The target was a CSD domain-containing protein from Rhodobacterales.

Target sequence: MALEPARVKWFDKGKGFGFANVFGAADDVFIHAEVLRVSGLSDLMAGEAVALRIIAGRRGRMAVQVLPWDAATRTAA

Starting nanobody, numbered sequentially along the chain: QVQLQESGGGLVQPGGSLRLSCAASGSTSGILATGWYRQPPGKQREWVATIIGEDLIFYADSVKGRFAISRDNAKNTVYLQMNDLKPEDTAVYYCNAITRLSQSWGQGTQVTVSS

All structures and binding outcomes described here were computed, not measured.

Assuming the binder acquired L32M/L56F, the complex was predicted to be far less stable than with the starting nanobody, which remained the template (the best design so far). Binder L32 in CDR1 had packed against V38 of a target helix, and L56 in CDR2 against target H32 and E34. The variant could not be placed reliably. Both changes preserved hydrophobicity, so shape may have been the difficulty: methionine is longer than leucine, and phenylalanine flatter and bulkier.

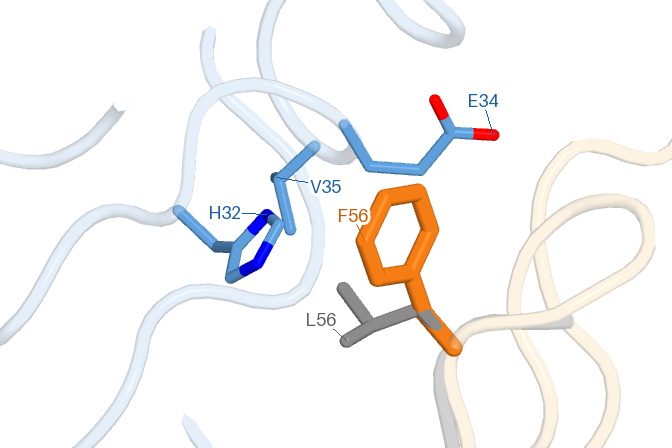
L56F overlaid on the template's pose near target H32, E34 and V35, with the old side chain gray, the new one orange and target residues blue. The close-ups each come from a single predicted structure, whose polar contacts are dashed; the discussion ignores those that don't recur across predictions.

The I98D/Q103I variant was modelled to bind far worse and was dropped. In CDR3, I98 had lain against target M1, R53, V64 and Q65, while Q103 touched M1 and hydrogen-bonded to its backbone. No dependable arrangement emerged for the variant. Aspartate probably put a charge where nonpolar packing was needed, despite the nearby arginine, and an isoleucine side chain cannot form hydrogen bonds.

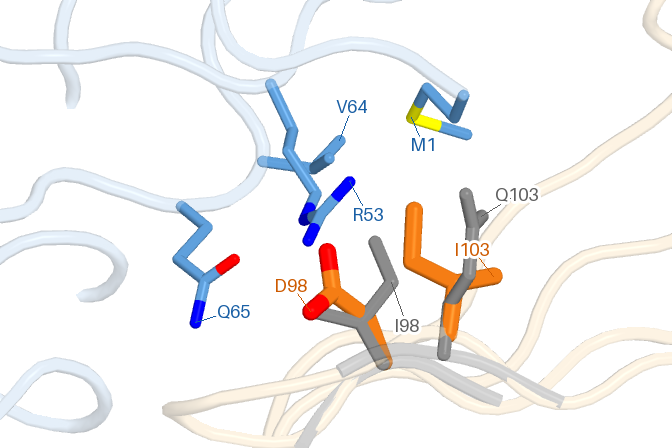
I98D/Q103I overlaid on the template's pose, with target M1, R53, V64 and Q65.

Introducing I52V/I98F sharply lowered the predicted affinity, and the template stood. Binder I52 in CDR2 had rested on a hydrophobic patch formed by target V35, V38 and V64. Valine removed only one carbon there, whereas phenylalanine brought a large ring to the site between target M1 and V64. Crowding at binder position 98 was plausible, although the variant's placement was too uncertain to show it.

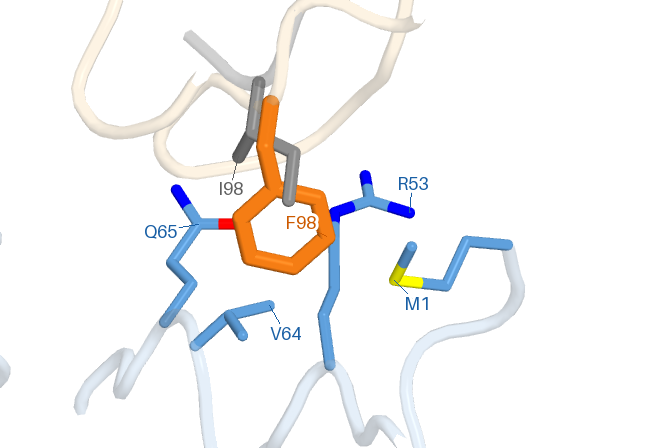
I98F overlaid on the template's pose among target M1, R53, V64 and Q65.

Following I98L/L101Y, the target was expected to be bound less well than by the template, which was retained. Leucine kept the volume of binder I98 but moved its branch point, and tyrosine enlarged the CDR3 residue that had touched target T75. The new contacts could not be established. Either a need for isoleucine's exact shape or a poor fit of the ring could have explained the loss.

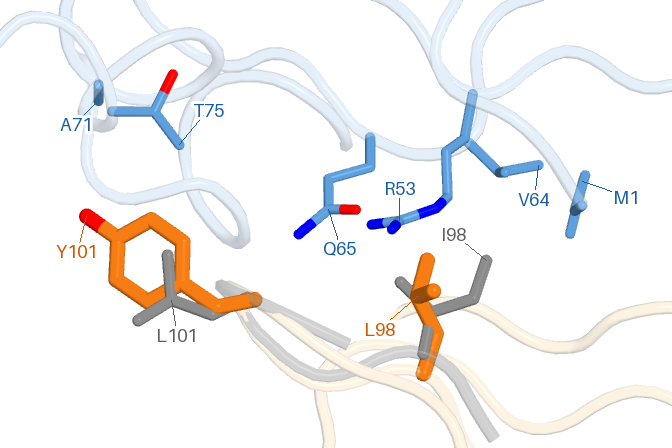
I98L/L101Y with target M1, R53, V64, Q65, A71 and T75.

With T50P/L56T, the computed complex was much less stable, and neither change was kept. Binder T50 had only grazed target I55 and V64, but proline removes a backbone NH and could have distorted the base of CDR2. Threonine at binder position 56 offered less nonpolar surface to target H32 and E34. The model settled on no clear binding geometry that could separate these effects.

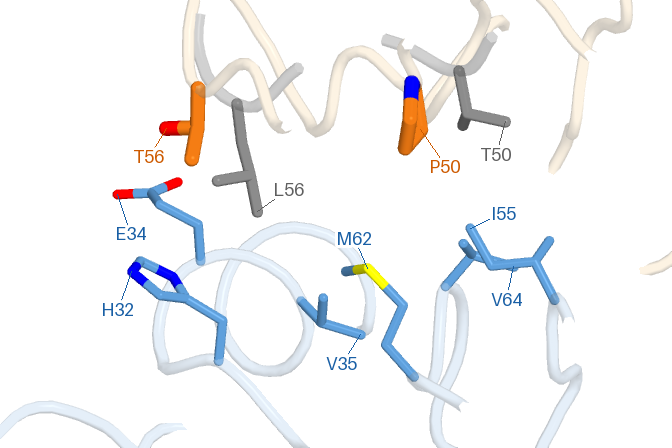
T50P/L56T with target H32, E34, V35, I55, M62 and V64.

The G53T/L101I variant was also set aside, its predicted binding being far weaker. Binder G53 in CDR2 had lain at the edge of contact with target E34 and V38. Glycine permits close approaches and backbone angles that a β-branched threonine resists, and isoleucine reshaped the contact with target T75. Without a trustworthy structure, both explanations remained conjectures.

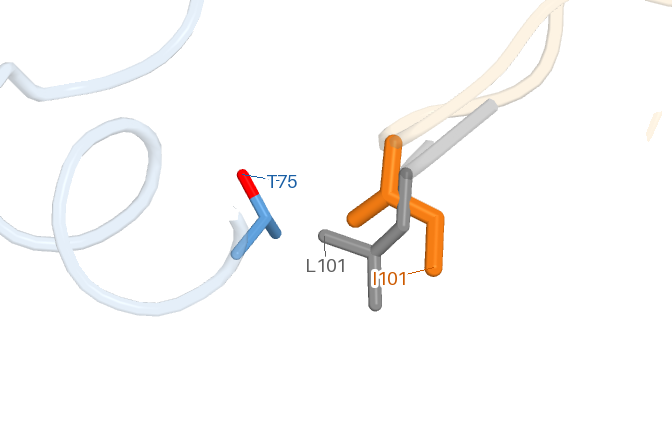
L101I overlaid on the template's pose beside target T75.

Introducing A33S/F58L reduced the modelled affinity, leaving the template in place. Binder A33 in CDR1 had just reached target V64, and F58 in CDR2 had covered target I55 and M62. Serine added a hydroxyl near a nonpolar surface, while leucine made a hydrophobic contact residue smaller. The variant's position was unresolved, and the loss could not be assigned to either change.

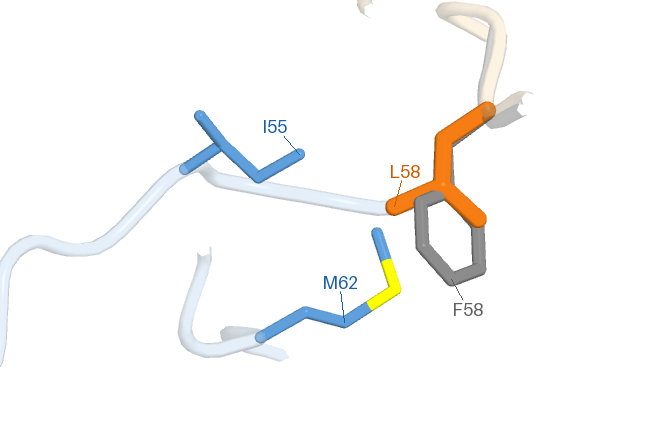
F58L overlaid on the template's pose near target I55 and M62.

Following G53Q/L56A, the target was predicted to be held far more weakly, and the design was discarded. Glutamine placed a long side chain where binder G53 had skirted the target helix, and alanine removed most of the surface that binder L56 had presented to target H32 and E34. No convincing complex was obtained. CDR2 may have been crowded at one point and underpacked at another.

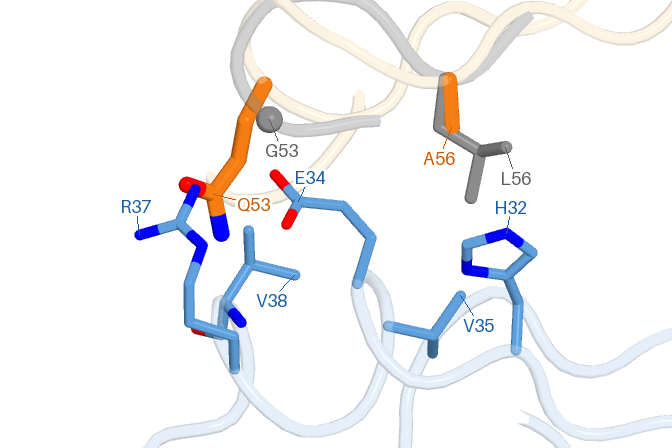
G53Q/L56A overlaid on the template's pose, with target H32, E34, V35, R37 and V38.

Assuming the binder took on L56F/F58L, the complex was expected to be far less stable, so the template was unchanged. The pair exchanged the aliphatic residue facing target H32 and E34 with the aromatic one facing target I55 and M62. Composition was conserved, yet the binding mode became uncertain. L56F had now appeared in two large losses, which cast suspicion on the ring without isolating it.

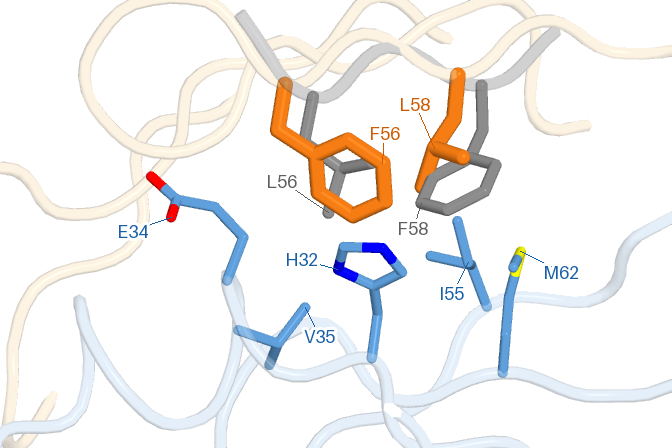
L56F/F58L with target H32, E34, V35, I55 and M62.

The N96V/R100M variant bound far worse in the prediction and was not pursued. In CDR3, N96 had made only glancing contact with target M1. Binder R100 had hydrogen-bonded to the backbone of target S39 and, through its own backbone, to target Q65. Methionine lacks arginine's side-chain donors, and valine might have altered the base of the loop, but the variant's contacts were too doubtful to decide between them.

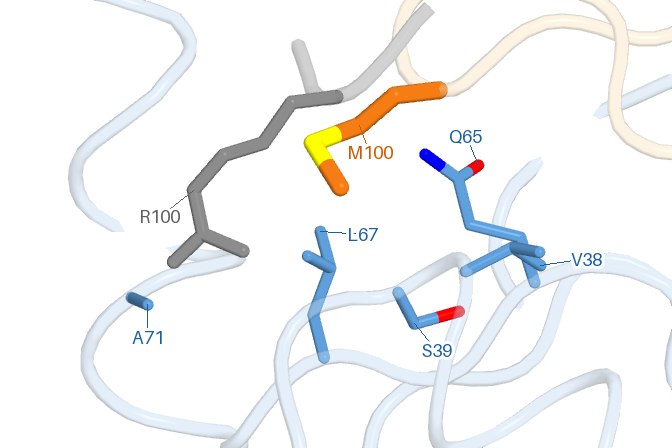
R100M with target V38, S39, Q65, L67 and A71.

Introducing I52V/F58L raised the predicted affinity, and this design became the template. Binder V52 still packed against target V35 and V38 but no longer V64, and binder L58 kept target M62 while giving up I55. These reduced contacts did not explain the gain, although smaller side chains may have let CDR2 sit more comfortably. Each change had earlier been part of a losing pair, so either the other partners had done the harm or these two worked best together.

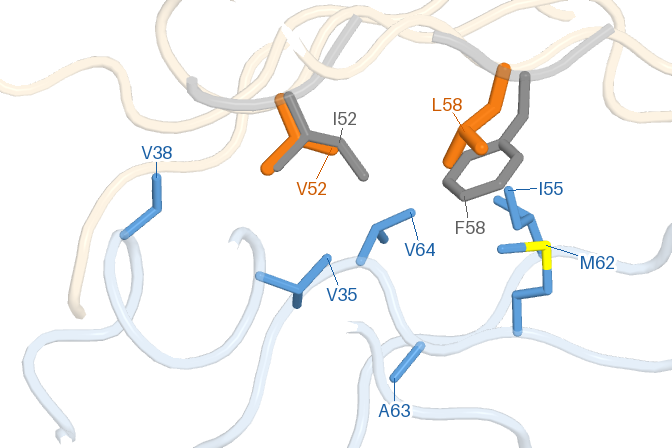
I52V/F58L with target V35, V38, I55, M62, A63 and V64.

Following G53L/T99I, the target was modelled to be bound much less well than by the new template, and the pair was rejected. Binder T99 in CDR3 had hydrogen-bonded to target Q65 through its backbone, a bond that isoleucine could in principle retain. Leucine added bulk near target E34 and V38. No reliable fit was found, as with the earlier replacements of binder G53, which suggested little tolerance for a side chain there.

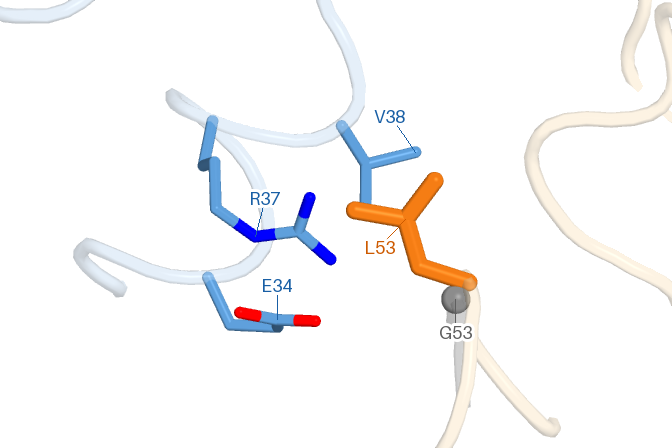
G53L overlaid on the template's pose near target E34, R37 and V38.

With T99N/Q103K, the predicted stability of the complex fell steeply, and the template was kept. Binder Q103 had hydrogen-bonded to the backbone of target M1 and, in this template, packed against both M1 and R53. Lysine brought a positive charge toward that arginine, while asparagine may have shifted the binder backbone that met target Q65. The variant's orientation remained ambiguous.

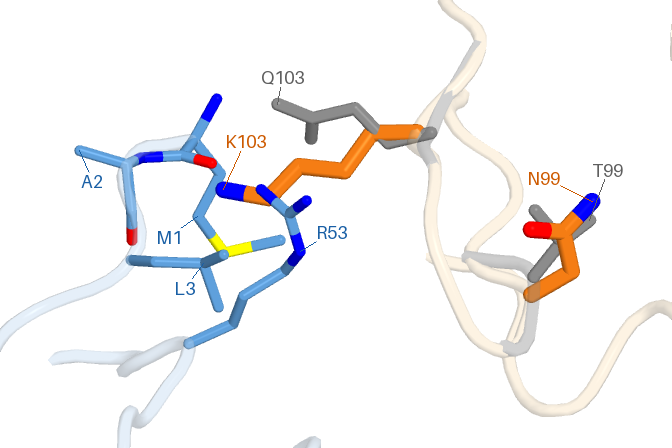
T99N/Q103K overlaid on the template's pose, with target M1, A2, L3 and R53.

The L32K/Q103W variant was computed to bind far worse and was abandoned. Lysine placed a long, charged chain where binder L32 had met nonpolar target V38. Tryptophan replaced a slender amide with a rigid double ring beside target M1 and R53. Either could have been a mismatch, and the model offered no firm placement to distinguish them.

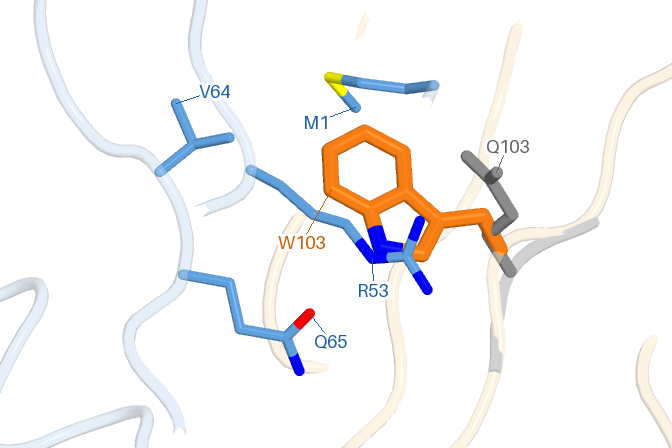
Q103W overlaid on the template's pose near target M1, R53, V64 and Q65.

Introducing V52I/Q103E greatly lowered the expected affinity, so binder V52 and Q103 stayed. The first change restored the original residue against target V35 and V38. Glutamate retained glutamine's shape and might have paired with target R53, but it lost the amide donor that probably served the M1 backbone. The complex was poorly defined. Since isoleucine had been tolerated in the starting nanobody, glutamate was the likelier cause, though this was unproven.

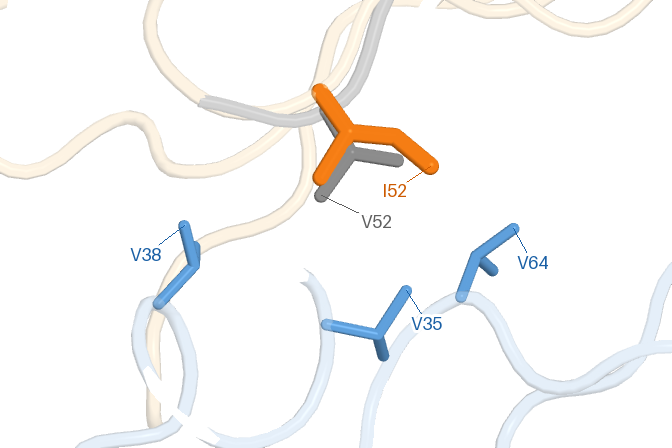
V52I overlaid on the template's pose beside target V35, V38 and V64.

Following I98E/R100V, the target was predicted to be bound far less well, and the template again stood. Glutamate put a carboxylate into the packing site of binder I98, between target M1, R53, V64 and Q65. β-Branched valine could have disturbed the backbone hydrogen bond from binder R100 to target Q65. No credible binding mode appeared, and an acid near target R53 had once more brought no visible benefit.

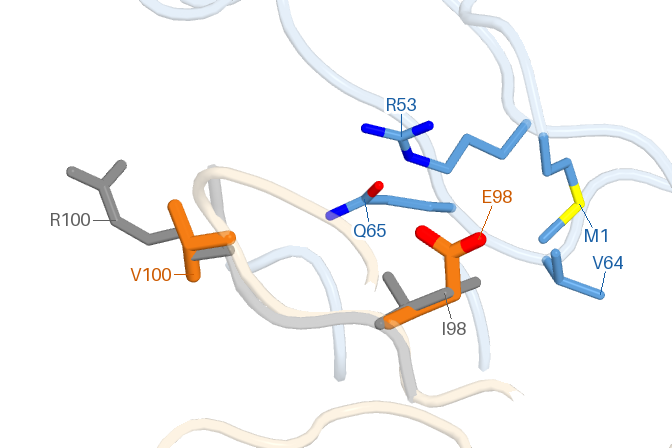
I98E/R100V overlaid on the template's pose, with target M1, R53, V64 and Q65.

Assuming the binder acquired L32N/D55V, the complex was predicted to be far more stable, and this design became the template. Binder N32 preserved the packing against target V38 and added a hydrogen bond to its backbone. A short amide apparently suited this spot better than the longer methionine or lysine. In CDR2, D55 had made no lasting contact, whereas V55 packed against target E34. Binder V52 now touched E34 too, and the backbone of binder E54 hydrogen-bonded to it. Removing a negative charge near this glutamate may have let the loop approach, but the two changes were not tested separately.

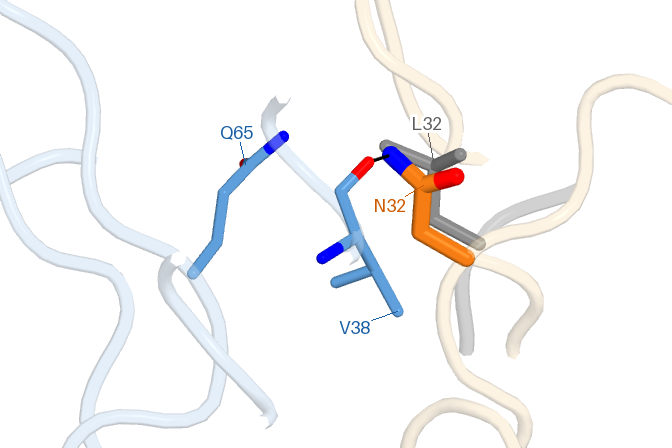
L32N with target V38 and Q65.

The A33K/S102L variant was modelled to bind far worse and was dropped. Binder A33 had lightly touched target V64, and S102 in CDR3 had only brushed target R53. Both replacements were much larger, and lysine added a charge near a hydrophobic residue. The variant could not be positioned with any certainty. Slight contact evidently had not guaranteed room to grow at both sites.

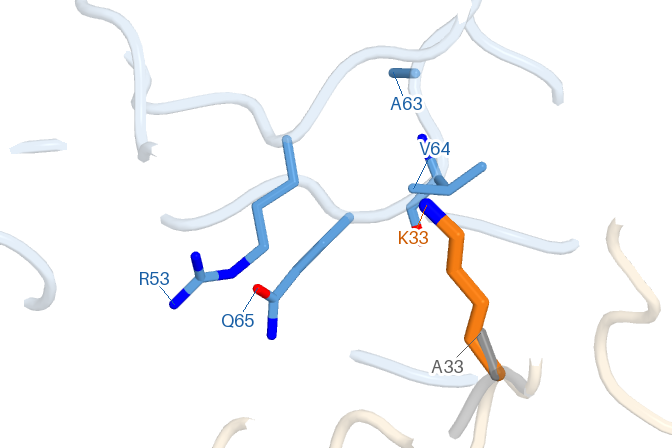
A33K overlaid on the template's pose near target R53, A63, V64 and Q65.

The best design overall carried L32N/I52V/D55V/F58L. Its predicted binding was far better than that of the starting nanobody, although its interface was modelled with only moderate confidence.

Final sequence: QVQLQESGGGLVQPGGSLRLSCAASGSTSGINATGWYRQPPGKQREWVATIVGEVLILYADSVKGRFAISRDNAKNTVYLQMNDLKPEDTAVYYCNAITRLSQSWGQGTQVTVSS

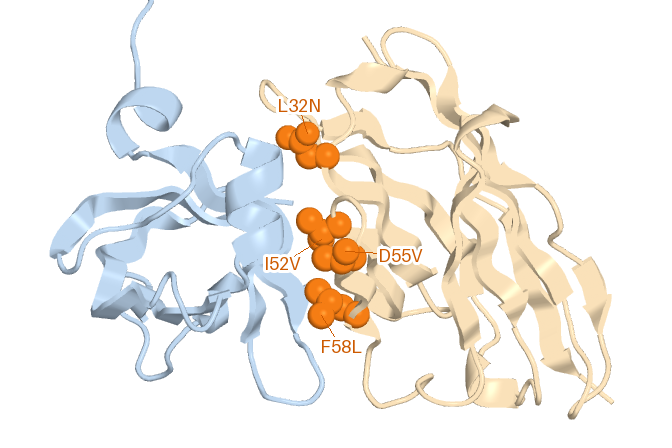
The whole final complex, with the target pale blue, the binder pale orange and the side chains that differ from the start as orange spheres.

Against the target helix bearing E34, V35 and V38, the predictions favored compact, uncharged side chains. Binder N32 combined packing with a hydrogen bond to the target backbone, V52 and V55 supplied small nonpolar surfaces, and L56 lay against target H32 and E34. Binder L58 sufficed to cover target M62, while framework Y37, W47 and D61, never varied, met target M1, I55 and R58, respectively. In CDR3, the preferred features were isoleucine at 98 against target M1, R53, V64 and Q65, the backbone hydrogen bond from T99 to target Q65, and a neutral amide at 103 for the backbone of target M1.

Because the changes came in pairs, the warnings were less certain for any single position. The predictions favored keeping binder A33 and G53 small and leaving L56, I98 and Q103 as they were. They argued against long side chains at binder position 32, against charges or large rings at 98 and 103, and probably against an acid at 55, next to target E34.